The target is a DUF7793 domain-containing protein from Flavobacteriales. Its site combines a greasy helical face, including Ile98, Ile99, Phe102 and Phe103, with nonpolar strand residues and the charged Lys69 and Arg72. The binder is a 64-residue miniprotein with two helices and a trailing loop. All structures and binding effects here are computed, with nothing measured.

Target sequence: MFFVEMPLIEHNKFSIDLIDNNFISLVINEGETIEAEDIHEIYAGYKLLVGENDYVVAVYANPFSSMSKKAREIAANEYSSPKRRKVALISNNLSHVIILSFFMNVNRPKTPIKIFKNEADAHAWLRT

Starting binder: SERYKRLFKALKRIKELVDEEKEVAKAGGEDAEERLKEIRKEKYEIIDKVFEEHNVFGKYFLDN

Predicted structure:
């Protein structure tokens, strides 16, 4: 279970905070599904916190969190940006590790994406 | 388990489609655009099913 005490941005489904300058944490609450409108709100939150600077994101996916097909399409098509330098997904879910590791080997997304079981490894990678 | 057997079968099929997509795109030709649309449709349909069945959050970072 991932959570942020007193986040800079708090919504019913997620919270967004700064770990460091231009280093965003996104926590998706347990059991929540990110819909199309949520993607717009997430990226608006990113812009509020980092402006026009390059940034990295640590995404903490709590159990049973999900994203709708439309939300995935919007994130890929409308919010693909070179300013988002790296994304780390932090998850203990074995199938997430298998699936995302497969895609990193087969299809190299424009934004470097990696999945980690532990926070320390994710943060270290994001800072490189 | 049976969910993981379906997963590995789906990933194998996606790899085949990715490889075919690369070959068709490289070769080109009159029918390449239509063939690429067909390959991509099947590929993303399988990807969507995998992500849905396993509640994969991070798909939205994948290049399309």
């Amino acid at each position: 279970m991932f959570f942020v005490e007193m986040p800079l941005i708090e919504h019913n489904k997620f919270s967004i905070d700064l770990i460091d300058n231009n280093f965003i944490s996104l926590v998706i609450n347990e059991g929540e599904t990110i819909e199309a409108e949520d993607i717009h709100e997430i990226y608006a939150g990113y812009k509020l916190l980092v402006g026009e600077n390059d940034y990295v994101v640590a995404v903490y996916a709590n159990p049973f969190s999900s994203m709708s097909k439309k939300a995935r399409e919007i994130a890929a098509n409308e919010y693909s940006s070179p300013k988002r330098r790296k994304v780390a997904l932090i998850s203990n879910n074995l199938s997430h590790v298998i699936i995302l590791s497969f895609f990193m080997n087969v299809n190299r997304p424009k934004t470097p994406i990696k999945i980690f079981k532990n926070e320390a490894d994710a943060h270290a990678w994001l800072r490189t | 388990s049976e969910r993981y057997k379906r997963l590995f079968k789906a990933l194998k099929r996606i790899k085949e489609l990715v490889d075919e997509e690369k070959e068709v795109a490289k070769a080109g030709g009159e029918d390449a655009e239509e063939r690429l649309k067909e390959i991509r449709k099947e590929k993303y349909e399988i990807i969507d099913k995998v992500f849905e069945e396993h509640n994969v959050f991070g798909k939205y970072f994948l290049d399309n």

Each trial mutates the binder and is compared with the baseline, the best design so far.

What happens on changing valine 50 to methionine? This second-helix valine rests against target Ile99.

Result: The design ranks far lower, and no reliable pose emerges. A long side chain may not fit where compact valine sits.

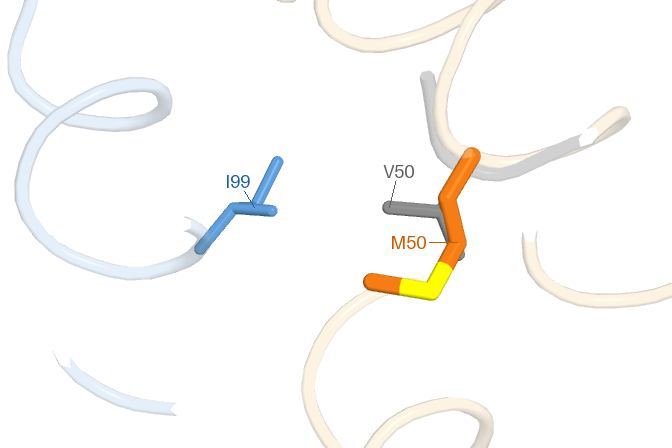
Valine 50 to methionine by target Ile99, with the old side chain gray, the new one orange and target residues blue. The close-ups each come from a single predicted structure, whose polar contacts are dashed; only those that persist from model to model count as bonds in the text.

How about tyrosine 60 to proline, in the loop? The tyrosine lies against target Arg72.

Result: The ranking is essentially unchanged, and the baseline stays. Proline only grazes target Pro109, suggesting that the tyrosine contributes little at this stage.

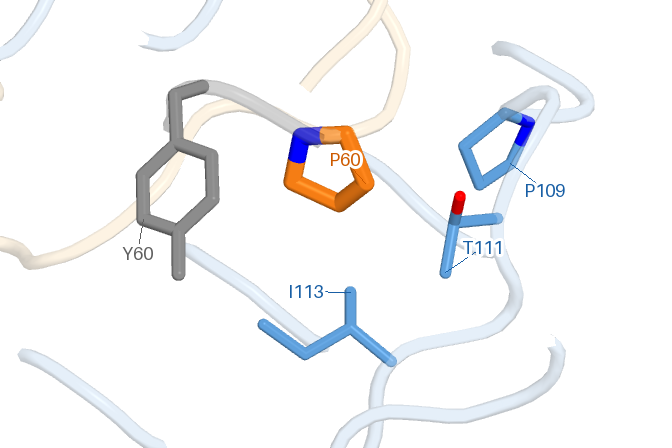
Tyrosine 60 to proline, with target Pro109, Thr111 and Ile113.

What if valine 50 to histidine comes with tyrosine 60 to methionine? The originals touch target Ile99 and Arg72, respectively.

Result: The pair is far inferior by the score, with no dependable pose. Both replacements tried for Val50 are larger, so crowding is plausible, though the loop mutation may contribute.

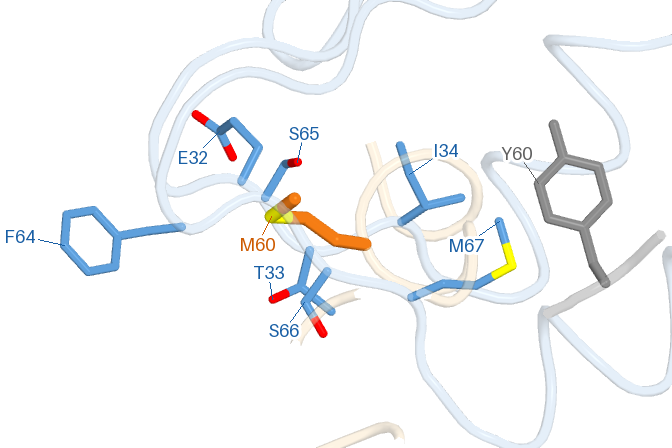
Tyrosine 60 to methionine in an overlay with target Ile34, Phe64 and Met67.

What comes of tyrosine 4 to histidine plus aspartate 63 to serine? The first-helix tyrosine meets target Ser95 and Ile98, while the loop aspartate has no lasting partner.

Result: Predicted affinity decreases sharply, and the placement becomes uncertain. A smaller, more polar ring may cover Ile98 poorly, but neither mutation is tested alone.

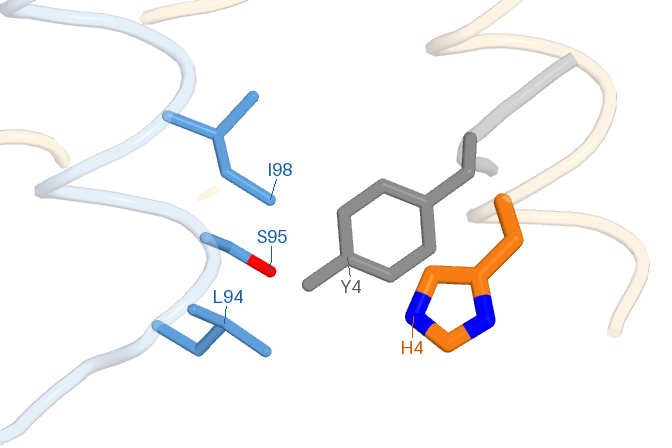
Tyrosine 4 to histidine, with target Leu94, Ser95 and Ile98.

How does alanine 25 to isoleucine fare alongside lysine 59 to proline? The first-helix alanine makes no steady target contact, and the loop lysine just brushes target Arg72.

Result: Predicted affinity increases greatly, and both mutations enter the baseline. Pro59 nestles against target Met67, Arg72 and Ala75, while Ile25 makes no steady contact. Nearby, binder Tyr60 moves from target Arg72 to Ile113, and binder Phe61 gains target Leu100. Proline may stiffen the loop and removes a positive charge beside an arginine, though the credit belongs to the pair.

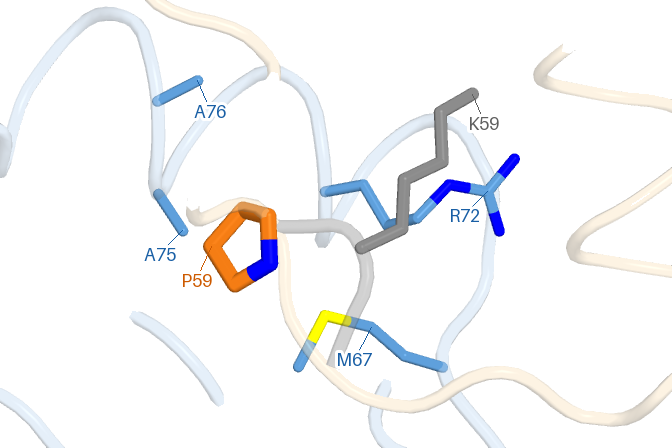
Lysine 59 to proline, with target Met67, Arg72, Ala75 and Ala76.

What about phenylalanine 51 to tryptophan with phenylalanine 61 to serine? The second-helix Phe51 contacts target Arg72, Ile99 and Phe103; the loop's Phe61 contacts target Leu100, Phe103, Pro109 and Ile113.

Result: This variant ranks much worse. Trp51 loses target Ile99, and Ser61 gives up its nonpolar partners, only skimming target Ala76. Lost hydrophobic packing at either position could be responsible.

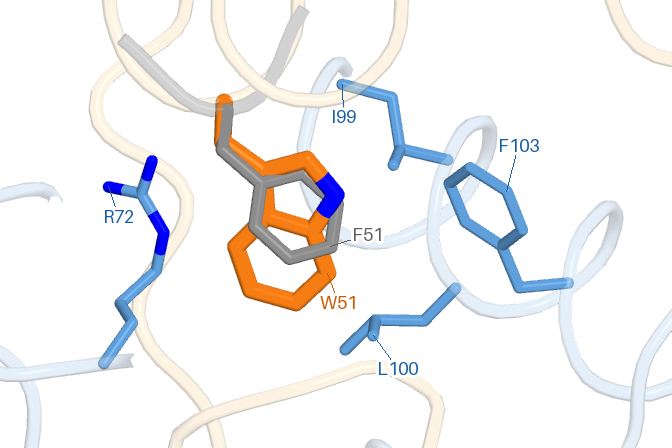
Phenylalanine 51 to tryptophan, with target Arg72, Ile99, Leu100 and Phe103.

What does histidine 54 to isoleucine do? At the end of the second helix, the histidine hydrogen-bonds to target Ser95, touches Ile99 and has a backbone hydrogen bond with His96.

Result: The ranking drops steeply, with no convincing pose. Isoleucine's side chain cannot hydrogen-bond, which probably matters at this polar spot.

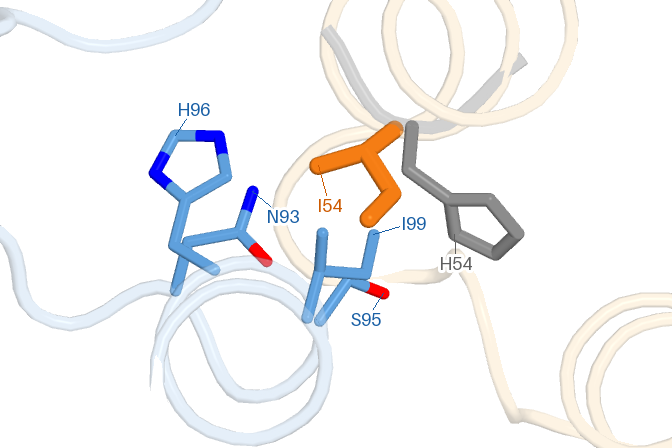
Histidine 54 to isoleucine, overlaid near target Asn93, Ser95, His96 and Ile99.

How do leucine 11 to tryptophan and tyrosine 60 to threonine work together? The first-helix leucine leans on target Phe102, and the tyrosine now touches target Arg84, Val87 and Ile113.

Result: They are much inferior by the score, and the complex is unresolved. Tryptophan may crowd the helical interface, or threonine may leave the loop with too little contact.

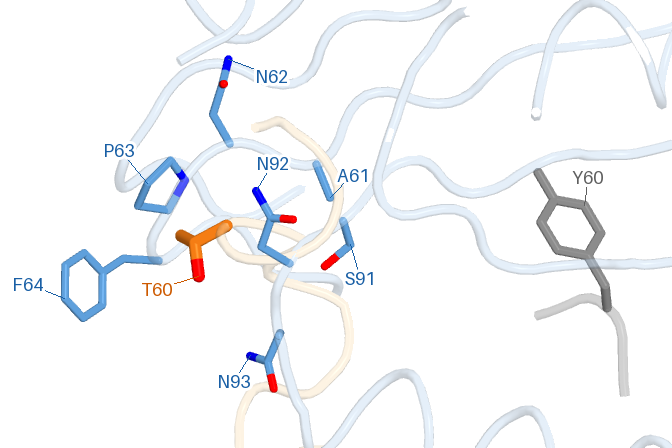
Tyrosine 60 to threonine in an overlay with target Pro63, Phe64 and Asn92.

What follows from phenylalanine 51 to proline plus aspartate 63 to glycine? Phe51 sits against target Arg72, Ile99 and Phe103, and Asp63 now reaches target Lys110.

Result: Predicted affinity decreases heavily, leaving no trustworthy pose. Proline removes the aromatic ring and probably disrupts the helix, although glycine's share is unknown.

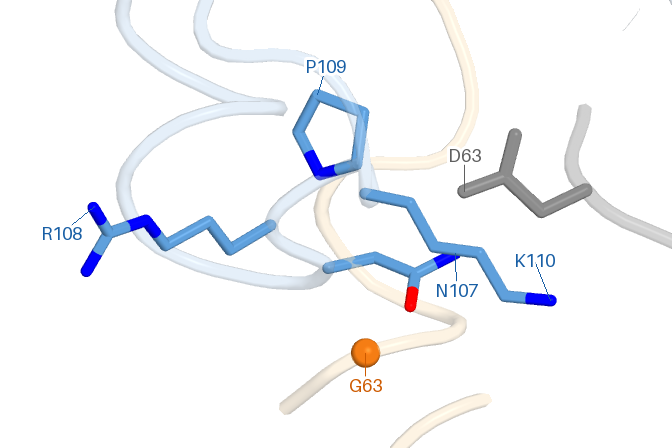
Aspartate 63 to glycine, overlaid near target Asn107, Pro109 and Lys110.

What about lysine 43 to arginine with tyrosine 60 to leucine? The second-helix lysine has no regular partner, while the tyrosine touches target Arg84, Val87 and Ile113.

Result: The design ranks lower. Arg43 hydrogen-bonds to target Asn107, and Leu60 meets target Met67 and forms a backbone hydrogen bond with Arg84. However, binder Asp48 loses its salt bridge to target Lys69, which may outweigh those gains.

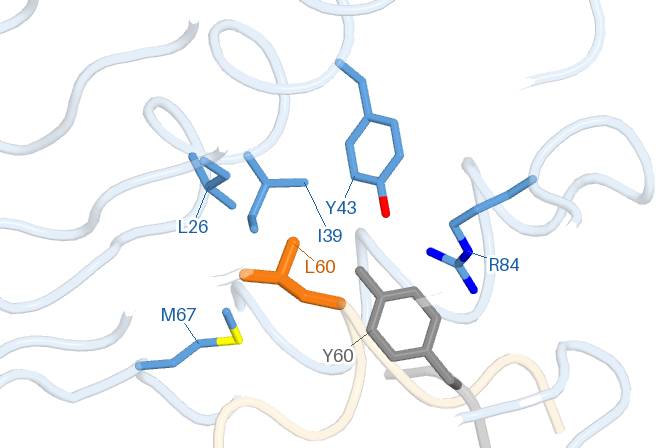
Tyrosine 60 to leucine, with target Leu26, Tyr43, Met67 and Arg84.

How does the first helix respond to leucine 11 to proline? The leucine's partner is target Phe102.

Result: The variant ranks far worse and has no credible pose. Proline probably kinks the helix, and neither replacement tried here preserves leucine's shape.

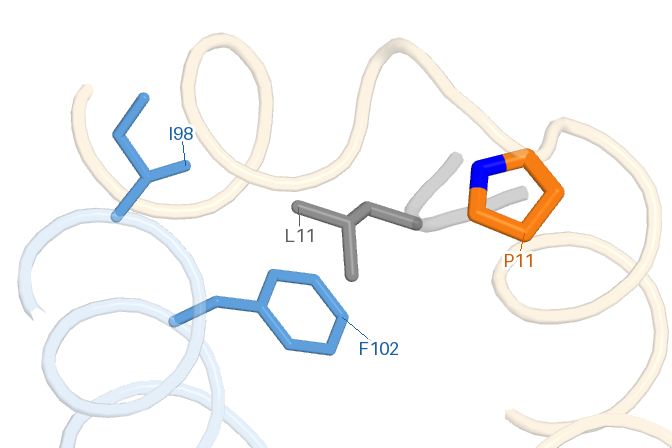
Leucine 11 to proline, overlaid near target Ile98 and Phe102.

What is the effect of phenylalanine 51 to histidine? The original ring spans target Arg72, Ile99 and Phe103.

Result: Predicted affinity decreases a great deal. Histidine hydrogen-bonds to Arg72 but leaves Ile99 and Phe103. The polar bond seems a poor exchange for hydrophobic packing.

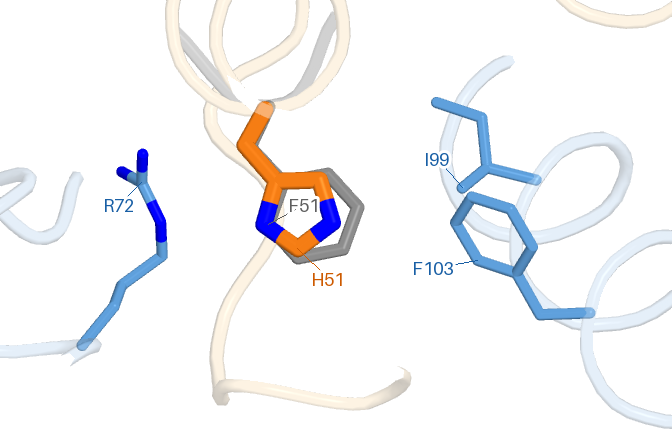
Phenylalanine 51 to histidine, with target Arg72, Ile99 and Phe103.

What happens with glycine 58 to methionine? This loop glycine makes only glancing contact with target Met67 and Arg72.

Result: The design ranks higher, and Met58 joins the baseline. It reaches target Leu100, probably covering nonpolar surface that glycine, lacking a side chain, cannot.

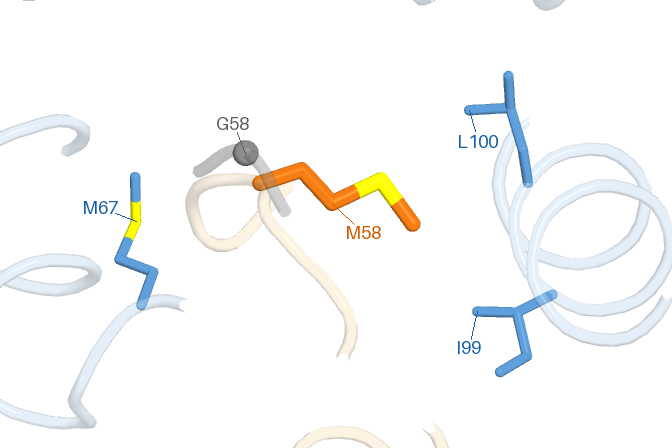
Glycine 58 to methionine, with target Met67, Ile99 and Leu100.

And next door, phenylalanine 57 to isoleucine? The ring contacts target Leu26, Ile28, Ile34, Val59, Ser66 and Met67.

Result: The variant is superior by the score and becomes the baseline. Ile57 keeps target Ile28 and Ser66 and trades the rest for Ala61, Ser65 and Leu89. A smaller, branched side chain may let the loop settle more comfortably.

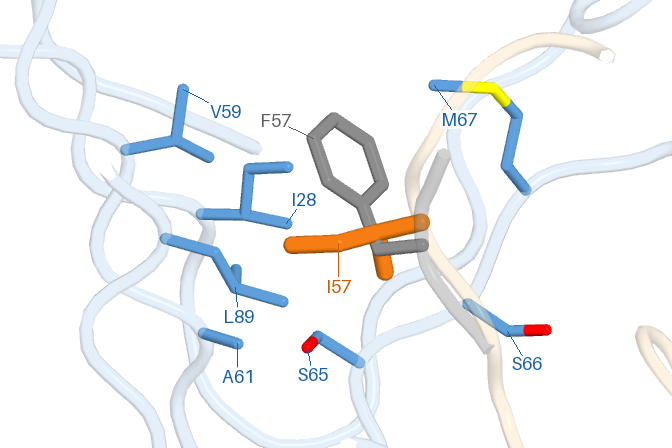
Phenylalanine 57 to isoleucine, with target Ile28, Ala61, Ser65, Ser66 and Leu89.

What do methionine 58 to isoleucine and phenylalanine 61 to lysine bring? Met58 now lies against target Leu89 and Ile113, and Phe61 against target Leu100, Phe103 and Ile113.

Result: Together they rank worse. Ile58 retains both partners, whereas Lys61 only brushes target Ala76 and Ser80, making the lost ring the likelier cause.

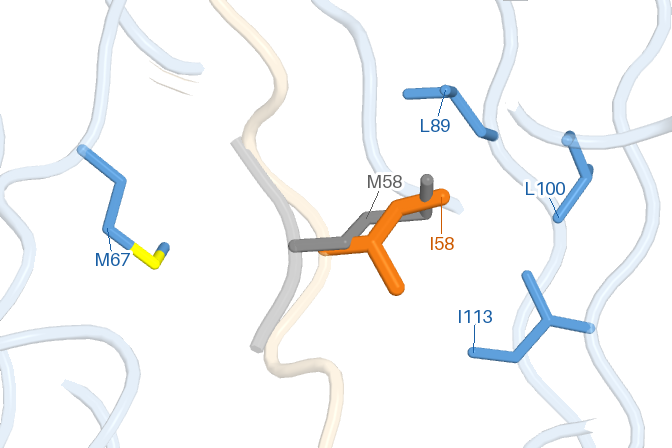
Methionine 58 to isoleucine, with target Met67, Leu89, Leu100 and Ile113.

What if aspartate 48 to glutamate accompanies isoleucine 57 to tyrosine? The second-helix aspartate forms salt bridges with target Lys69 and Arg72, and Ile57 sits among target Ile28, Ala61, Ser65, Ser66 and Leu89.

Result: The ranking falls a long way. Glu48 still touches Lys69 but bridges only to Arg72, and Tyr57 contacts just target Ile28 and Met67. The longer acid, the bulkier ring or both may fit poorly.

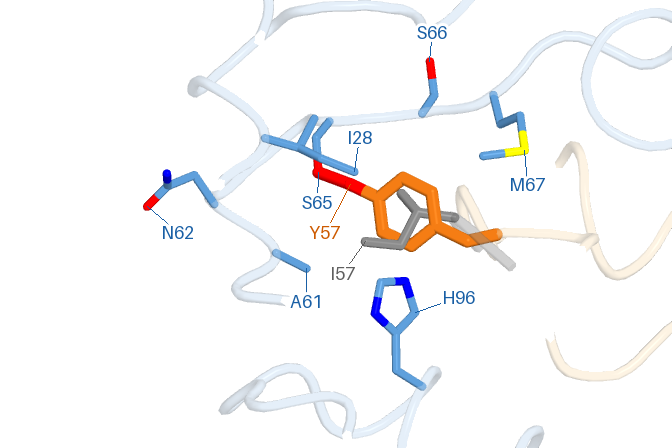
Isoleucine 57 to tyrosine, with target Ile28, Ala61, Ser66, Met67 and His96.

What does isoleucine 47 to leucine change? This second-helix residue rests on target Phe103.

Result: Predicted affinity decreases. Leucine still touches Phe103, but binder Phe51 and Val56 both lose target Ile99. The different branching may nudge its neighbours out of place.

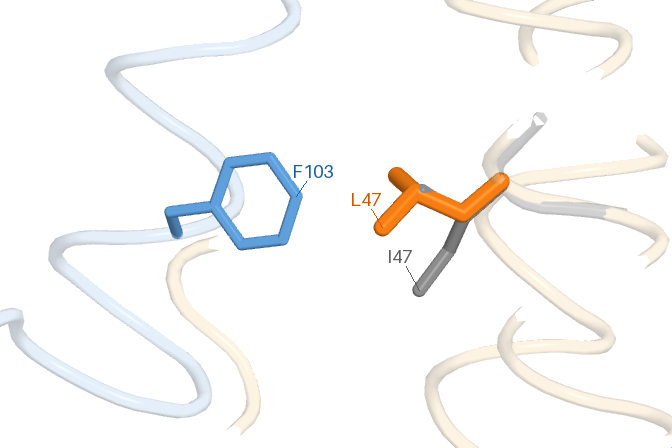
Isoleucine 47 to leucine, with target Phe103.

How does phenylalanine 61 to lysine fare alone? The ring nests among target Leu100, Phe103 and Ile113.

Result: It is inferior by the score. Lys61 merely skims target Ala76 and Asn77, and binder Met58 loses target Leu89. As with serine earlier, a polar side chain appears unsuited to this greasy patch.

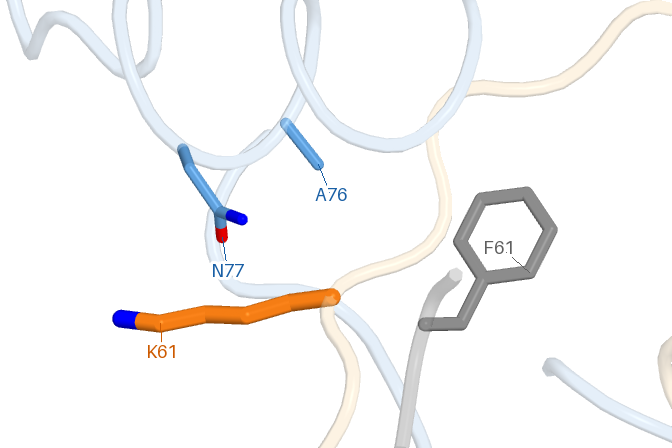
Phenylalanine 61 to lysine, with target Ala76 and Asn77.

The best design carries alanine 25 to isoleucine, phenylalanine 57 to isoleucine, glycine 58 to methionine and lysine 59 to proline. It ranks far higher than the start, and its interface is predicted with confidence.

Final binder: SERYKRLFKALKRIKELVDEEKEVIKAGGEDAEERLKEIRKEKYEIIDKVFEEHNVIMPYFLDN

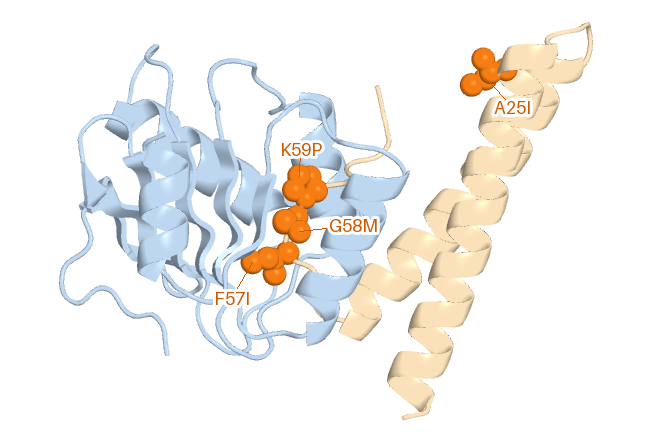
The final complex, with the target pale blue, the binder pale orange and mutated side chains as orange spheres.

For this target, the predictions favor closely fitted nonpolar side chains on the binder's helices. Tyr4, Leu7 and Phe8 cover target Ile98, and Leu11 meets target Phe102. Compact Val50, branched Ile47 and aromatic Phe51 hold target Ile99 and Phe103. Polar groups help in specific places, with binder His54 bonding to target Ser95 and binder Asp48 pairing with target Lys69 and Arg72.

In the loop, the predictions favor isoleucine at 57, a hydrophobic side chain such as methionine at 58 and phenylalanine at 61, together covering target Ile28, Leu89, Leu100 and Ile113. Proline at 59 is also favored, though tested only with Ile25. They weigh against prolines within the helices, extra bulk at 50, polar replacements at 51 or 61, and hydrogen bonds gained at the expense of hydrophobic packing.